Designing a minibinder for a Virgisporangium flavin reductase

Target sequence: MGFHEALRPSWQCAGCGAPWPCATRRRQLRAEYSREPELAALMEWYLTQARDDLPGASPAGLDARFVGWIGTDAATDEVA

Starting binder sequence: SLVARFERRARRFARNRRHKRALKREVKRELRRKGASTPKEIATVFLQVVMRLAQDNGESELLRLAERLHVKVPRSPALQREIVGVIERVVA

This is the structural model for those sequences.
């Protein structure tokens, strides 16, 4: 089984092919980082890397994708 | 400890000559670009470079260890000093 790691420059998940961070990686990250500010700091670093690779993506779209999910629980993510 | 595990994996990564050269080059470049001079800034830059190189080379365990240290370093002068020590041992 593959790890749910980001592939660059596409930022697809190596494990499942969904846009990274995929649902699985989000669950792993929530389990690993109980403190939301630490998780946010990590994901903002990934966001800066992704901006360089994905110049066609909207800034608001990338922000929602990389950081916007952190303040929600897994049930909210499934509804969206 | 988390730092000890990180150092062990970082040393293993740096045994490959191409990886070590990339690490030295990228750390130097990023420290200069950001004007990093304090232990906090230097440790942060190093961890971010390691994260990027680990990601690029499929080094998942090294990546996870670097990530965990990266989020803790800003608030821990002790970790800042420990990571600076790792730089000296791994990159030198």
């Amino acid at each position: 089984m593959g790890f749910h790691e980001a592939l660059r420059p596409s930022w697809q998940c190596a494990g499942c092919g969904a846009p990274w961070p995929c649902a699985t990686r989000r669950r792993q990250l929530r389990a690993e980082y109980s403190r939301e500010p630490e998780l946010a700091a990590l994901m903002e670093w990934y966001l800066t890397q992704a901006r360089d690779d994905l110049p066609g993506a909207s800034p608001a779209g990338l922000d929602a994708r990389f950081v916007g999910w952190i303040g929600t629980d897994a049930a909210t993510d499934e509804v969206a | 400890s988390l730092v000890a595990r990180f150092e062990r994996r970082a040393r293993r990564f740096a045994r490959n000559r191409r990886h070590k050269r990339a690490l030295k080059r990228e750390v130097k470049r990023e420290l200069r670009r950001k004007g990093a001079s304090t232990p906090k800034e230097i440790a942060t830059v190093f961890l971010q470079v390691v994260m990027r190189l680990a990601q690029d080379n499929g080094e998942s365990e090294l990546l996870r260890l670097a990530e965990r240290l990266h989020v803790k370093v800003p608030r821990s002068p002790a970790l800042q000093r420990e990571i600076v020590g790792v730089i000296e041992r791994v990159v030198a």

All structures and binding effects described here are predicted by computation, and none is measured.

Trial 1. K20L changes a lysine in binder helix 2 that makes no lasting contact with the target. Predicted binding is essentially unchanged. Leucine is equally uninvolved, which probably explains why losing the charge matters so little. The starting design remains the template, the best design so far and the basis for the next change.

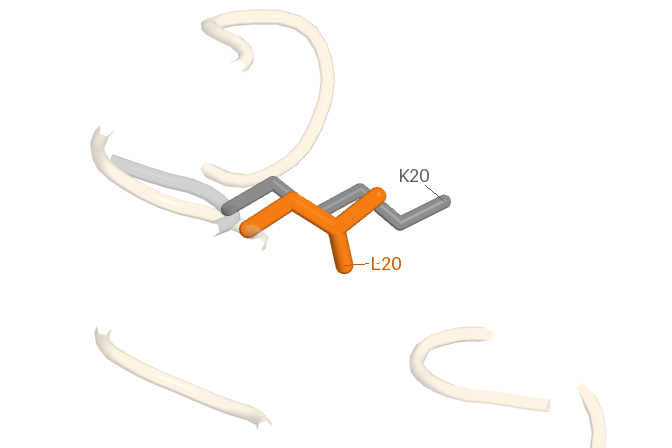
K20L in the close-up colours of gray for the old side chain, orange for the new and blue for target residues, none of which is near enough to appear here. Throughout, dashed lines are the polar contacts of just the one model drawn; the text counts only contacts that most of the models share.

Trial 2. Q55R replaces a glutamine in binder helix 3 that rests against target R8. Predicted affinity falls sharply. The arginine keeps that contact but puts a positive charge beside another, so repulsion is the likely cost. The template keeps Q55.

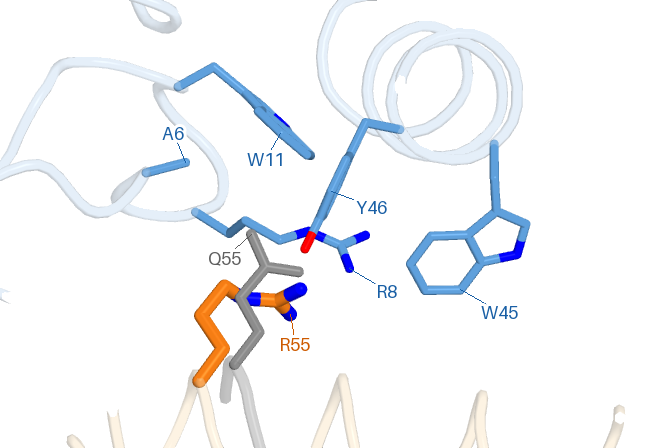
Q55R with target A6, R8, W11, W45 and Y46.

Trial 3. L63Y enlarges a leucine in binder helix 4 that only grazes target E5 and Y46. Predicted binding is much weaker, and the change is dropped. Tyrosine lies against E5 and hydrogen-bonds to Y46, but its neighbours pay: binder S60 loses its hydrogen bond to E5, R64 its salt bridge to E5, and Q55 its contact with target R8. Binder E67 also ends up near the like-charged target E32. The ring seems to disrupt more than it adds, even though binder Q55 now bonds to the backbone of target A6 and binder H70 meets target W45.

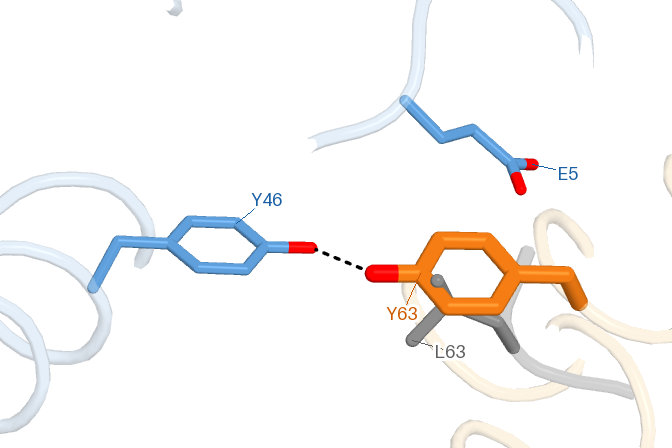
L63Y with target E5 and Y46.

Trial 4. Q55T puts a short, branched side chain in place of the glutamine lying against target R8. Predicted affinity drops steeply. Threonine only brushes target A6, and binder V71 loses touch with target Y33, although binder H70 gains contact with target W45. The side chain is probably too short to stand in for glutamine against R8. The template stays as it is.

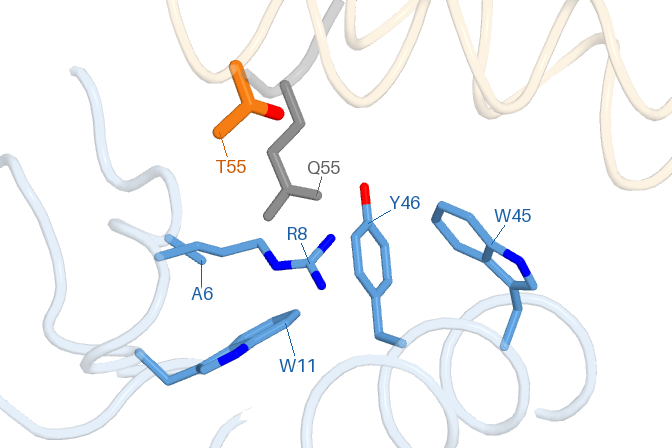
Q55T with target A6, R8, W11, W45 and Y46.

Trial 5. Q48R changes a helix 3 glutamine that sits against target W45. The result is far weaker predicted binding, so Q48 stays. Arginine still lies against the tryptophan, and the contacts do not explain the loss.

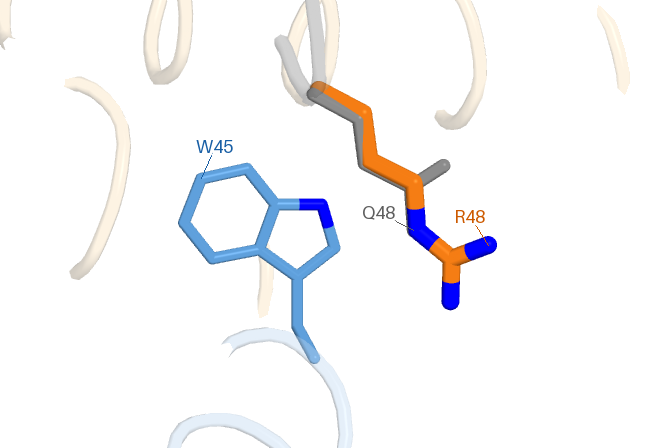
Q48R with target W45.

Trial 6. Q48I+R52L+S60R replaces two binder residues that rest on target W45, along with the helix 4 serine that hydrogen-bonds to target E5. Predicted affinity falls a long way, and the set is discarded. The binder cannot be placed reliably on the target, so there are no new contacts to read. Hydrophobic residues by a tryptophan and an arginine by a glutamate sound compatible, but here at least one change, or their combination, appears not to fit.

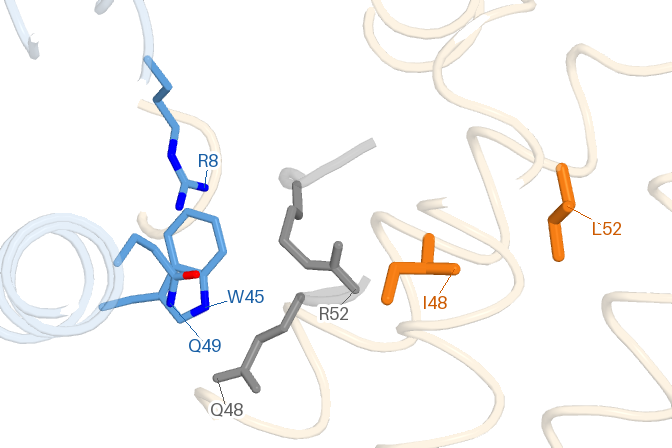
Q48I and R52L, overlaid on the template's pose, with target R8, W45 and Q49.

Trial 7. H70Y changes a helix 4 histidine that makes only glancing contact with target W45. Predicted binding is stronger. Tyrosine settles against the tryptophan, and its larger ring plausibly buries more of that aromatic surface. The gain comes despite binder E67 losing its salt bridge to target R25, which suggests that this pair is dispensable. The H70Y design becomes the template.

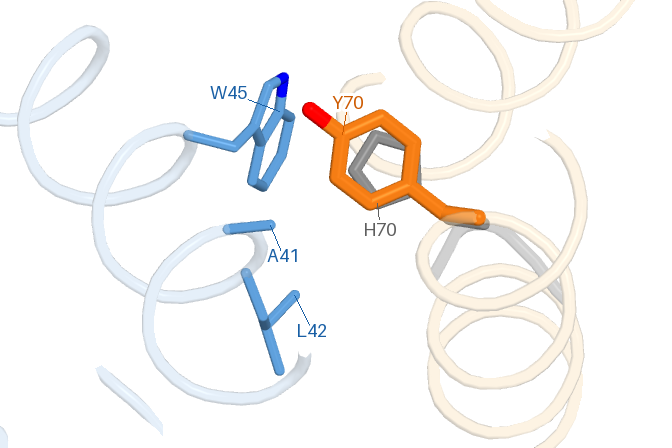
H70Y with target A41, L42 and W45.

Trial 8. M51Y brings a ring to helix 3, where the methionine lies against target W45. Predicted affinity falls heavily. Tyrosine keeps that contact and both touches and hydrogen-bonds to target Y46, but the contacts of helix 4 rearrange. Binder K72 loses the salt bridge it makes to target E38 in the template, while binder E67 pairs with target R25, bonds to Y33 and comes close to the negative E32. A rigid ring may be too bulky here to leave the neighbouring helix in place. M51 is retained.

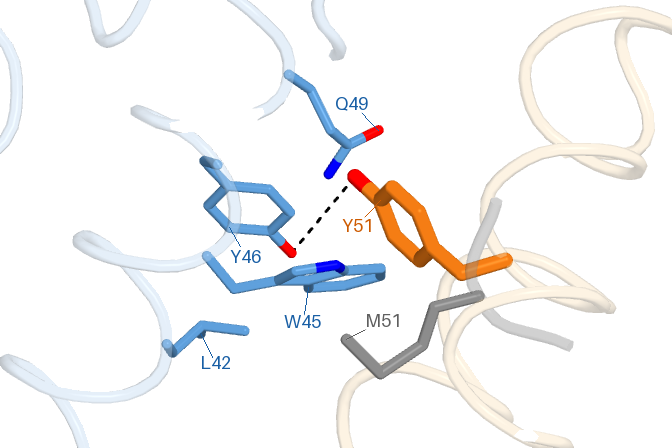
M51Y with target L42, W45, Y46 and Q49.

Trial 9. M51L+Q55S+R64V alters binder residues that meet target W45, R8 and E5, respectively. R64 forms a salt bridge with E5, though it also sits near the positive target R25. Predicted binding is much weaker, and none of the changes is kept. Leucine still meets W45, but serine only skims target A6 and R8, valine makes no lasting contact, and the bridge from binder K72 to target E38 disappears. Binder S60, L63 and E67 gain contacts with target F3, E5 and R25, respectively, apparently too little to compensate. The lost bridges and the shortened position 55 are all plausible causes.

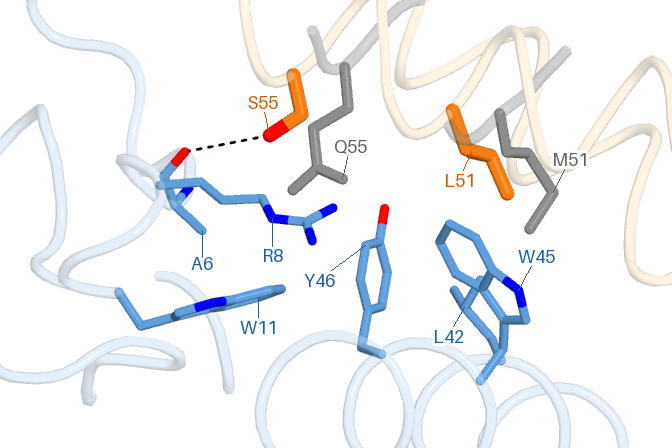
M51L and Q55S with target A6, R8, W11, L42, W45 and Y46.

Trial 10. P39R+S60V+R68M changes a helix 3 proline with no lasting target contact, a serine that now only grazes target E5, and a helix 4 arginine that forms a salt bridge with target E32. Predicted affinity rises, and all three changes enter the template. Valine sits against E5, methionine lightly touches target Y33 in place of the bridge, and R39 stays out of the interface. Closer packing at position 60 is a reasonable explanation, but no change is tested alone, so none can take the credit.

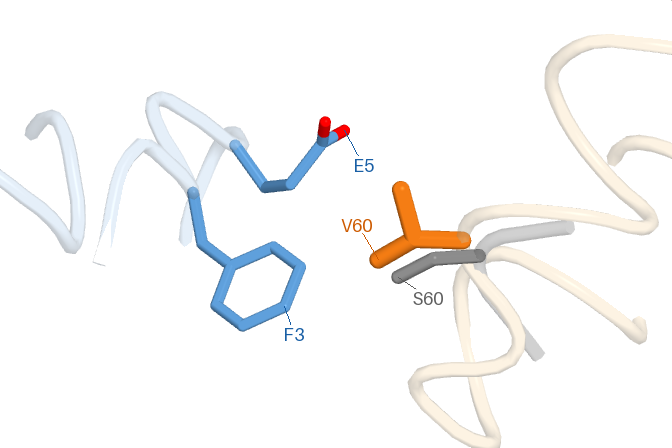
S60V with target F3 and E5.

Trial 11. Q55L replaces the glutamine that, in the current template, both lies against target R8 and hydrogen-bonds to it. Predicted binding holds about level. Leucine gives up the bond but contacts target R8, W45 and Y46, and binder D56 gains a salt bridge to R8. These gains seem to balance the loss. Taken with trials 2 and 4, this suggests that position 55 needs an uncharged side chain of enough reach more than it needs the hydrogen bond. The template keeps glutamine.

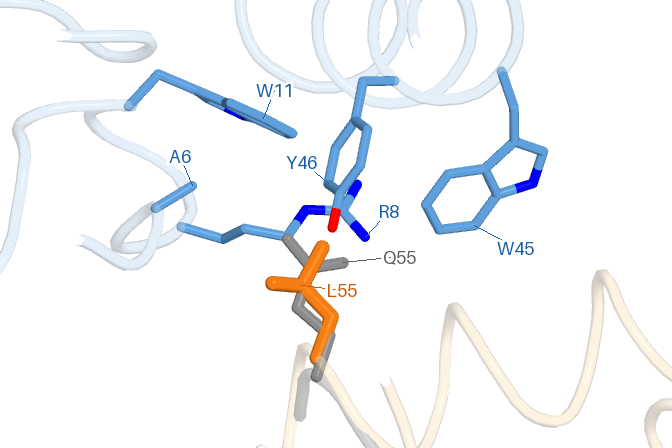
Q55L with target A6, R8, W11, W45 and Y46.

Trial 12. Q55F+V71K+K72N changes the binder's partner for target R8, a helix 4 valine nestled among target Y33, E38 and L42, and the lysine bridging to E38. Predicted affinity is far lower, with no dependable bound arrangement, and the template stands. Lysine at 71 could in principle pair with E38, but it would bring charge into a partly hydrophobic patch just as the existing bridge is removed. The bulk of F55 may also contribute.

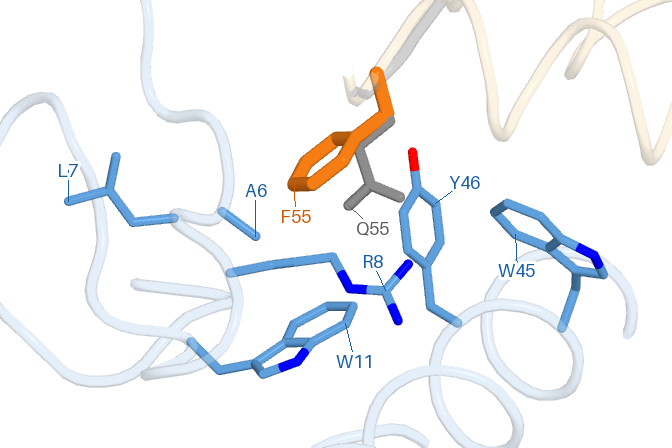
Q55F, overlaid on the template's pose, with target A6, L7, R8, W11, W45 and Y46.

Trial 13. R52E+E67D+K72Q changes the arginine on target W45, the lysine paired with target E38, and a helix 4 glutamate that lies against target L42 and Y46 and hydrogen-bonds to the latter. Predicted binding weakens greatly, and the set is dropped. The modelled placement is too uncertain to show contacts. Aspartate may fall short of Y46, and the other two changes make the binder less positive against an acid-rich target surface, but these effects cannot be separated.

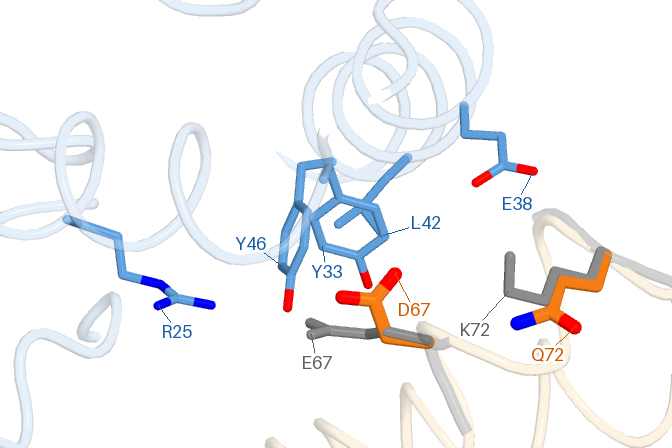
E67D and K72Q, overlaid on the template's pose, with target R25, Y33, E38, L42 and Y46.

Trial 14. R39D+L47A+P74A changes two helix 3 residues and a loop proline, none in lasting contact with the target. Predicted affinity stays about where it is, and the template is unchanged. The replacements also remain clear of the interface. That even a charge reversal is tolerated at 39 hints that the arginine contributes little to the gain in trial 10.

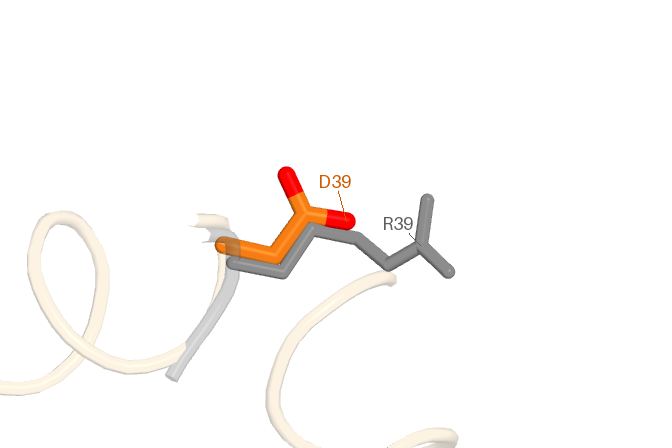
R39D, with no target residue near enough to be drawn.

Trial 15. L63Y+M68F+V71I enlarges three helix 4 residues: L63 brushes target E5 and Y46, M68 brushes target Y33, and V71 sits among Y33, E38 and L42. Predicted binding is far weaker, and no trustworthy complex emerges. L63Y is costly by itself in trial 3 and could account for this, so little can be concluded about the other two changes. None is carried forward.

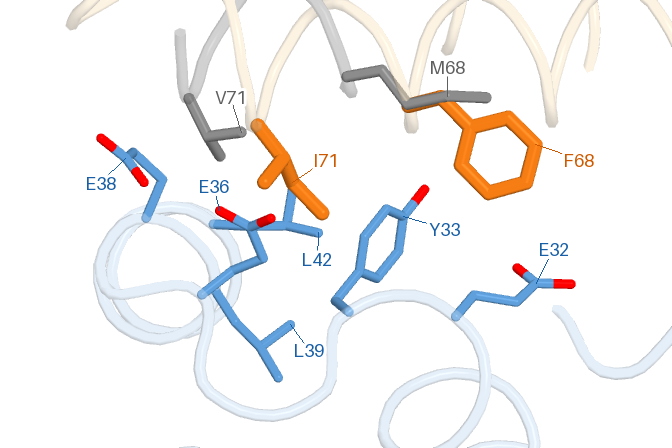
M68F and V71I with target E32, Y33, E36, E38, L39 and L42.

Trial 16. Q48R+V60Y+R64K changes the glutamine against target W45 and the valine and arginine that engage target E5. Predicted affinity drops markedly, leaving the template in place. R48 and Y60 keep their predecessors' partners, but K64 loses the salt bridge and only grazes target E32 and Y33, while binder Q55 loses its hydrogen bond to target R8. Keeping the positive charge does not preserve the bridge in this variant. That loss may matter, though Q48R is already harmful alone in trial 5.

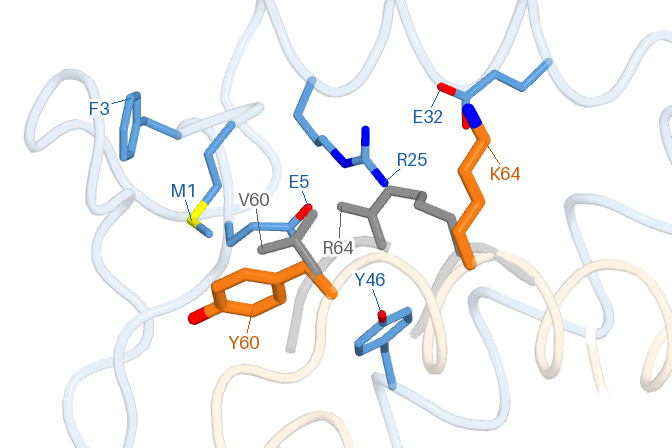
V60Y and R64K with target M1, F3, E5, R25, E32 and Y46.

Trial 17. R64E+E67Q+K72M replaces the binder residues that bridge to target E5 and E38, plus the glutamate bonded to target Y46. Predicted binding is much weaker, and the binder's position becomes uncertain. Neither salt bridge is chemically possible now, and E64 would face the like-charged E5, so poor charge matching is a likely cause. The effect of E67Q is unresolved, and the set is discarded.

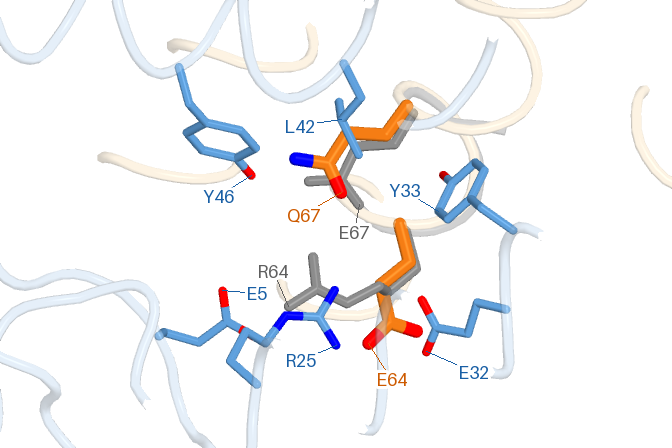
R64E and E67Q, overlaid on the template's pose, with target E5, R25, E32, Y33, L42 and Y46.

Trial 18. D56N+V60A+E67D changes a helix 3 aspartate without a lasting target contact, the valine against target E5, and the glutamate against target L42 and Y46. Predicted affinity falls steeply, again without a reliable placement, and the template is kept. Both interface residues become shorter and may no longer reach their partners. E67D also appears in trial 13, which makes it a suspect without isolating it.

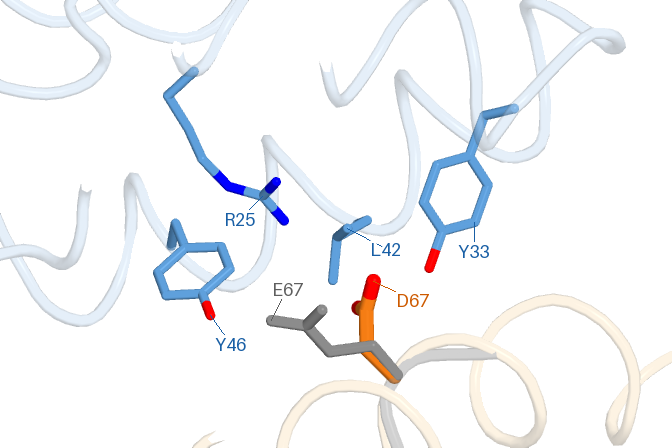
E67D, overlaid on the template's pose, with target R25, Y33, L42 and Y46.

Trial 19. M51F replaces the methionine on target W45 with an aromatic ring that has no hydroxyl. Predicted binding is far weaker, so methionine stays. Phenylalanine contacts target W45 and Y46, but much of the pattern of trial 8 returns: binder K72 loses target E38, and binder E67 engages target R25 and Y33 while nearing E32. Binder V60 also loses target E5. The shared pattern points to the ring's bulk, rather than tyrosine's hydroxyl, as the problem.

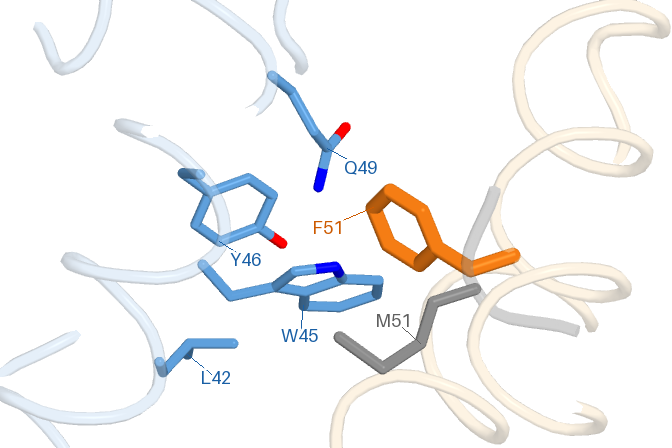
M51F with target L42, W45, Y46 and Q49.

The best design overall is the template from trial 10, which carries P39R+S60V+R68M+H70Y. Its predicted binding is much stronger than that of the starting design, and its interface is modelled with confidence.

Final binder sequence: SLVARFERRARRFARNRRHKRALKREVKRELRRKGASTRKEIATVFLQVVMRLAQDNGEVELLRLAEMLYVKVPRSPALQREIVGVIERVVA

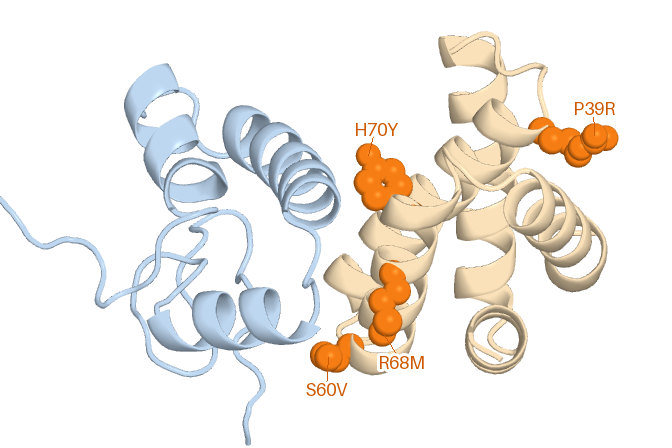
The whole final complex, with the target in pale blue, the binder in pale orange and the side chains that differ from the start as orange spheres.

The predictions favor a binder that surrounds target W45 using helices 3 and 4. Binder Q48, M51, R52 and Y70 share that job, and tyrosine at 70 is the only change shown to raise predicted affinity on its own. Position 51 favors flexible methionine over either ring tried, and position 48 favors glutamine over arginine. Beside target R8, binder position 55 does best with a neutral side chain of moderate length, glutamine or leucine.

Along helix 4, the favored design sets V60 against target E5, bonds E67 to target Y46, and fits V71 among target Y33, E38 and L42. Binder R64 and K72 supply positive charges for target E5 and E38. Support for these residues is less direct, because all these positions are changed only in combinations. The salt bridges to target R25 and E32 appear expendable, and the changes tried at binder positions 20, 39, 47 and 74 make little difference.

The predictions argue against a positive or short side chain at 55, aromatic bulk at 51 or 63, and sets of changes that shorten E67 or remove the bridges to target E5 and E38. An added contact seems to help only when it leaves most of the surrounding interface intact.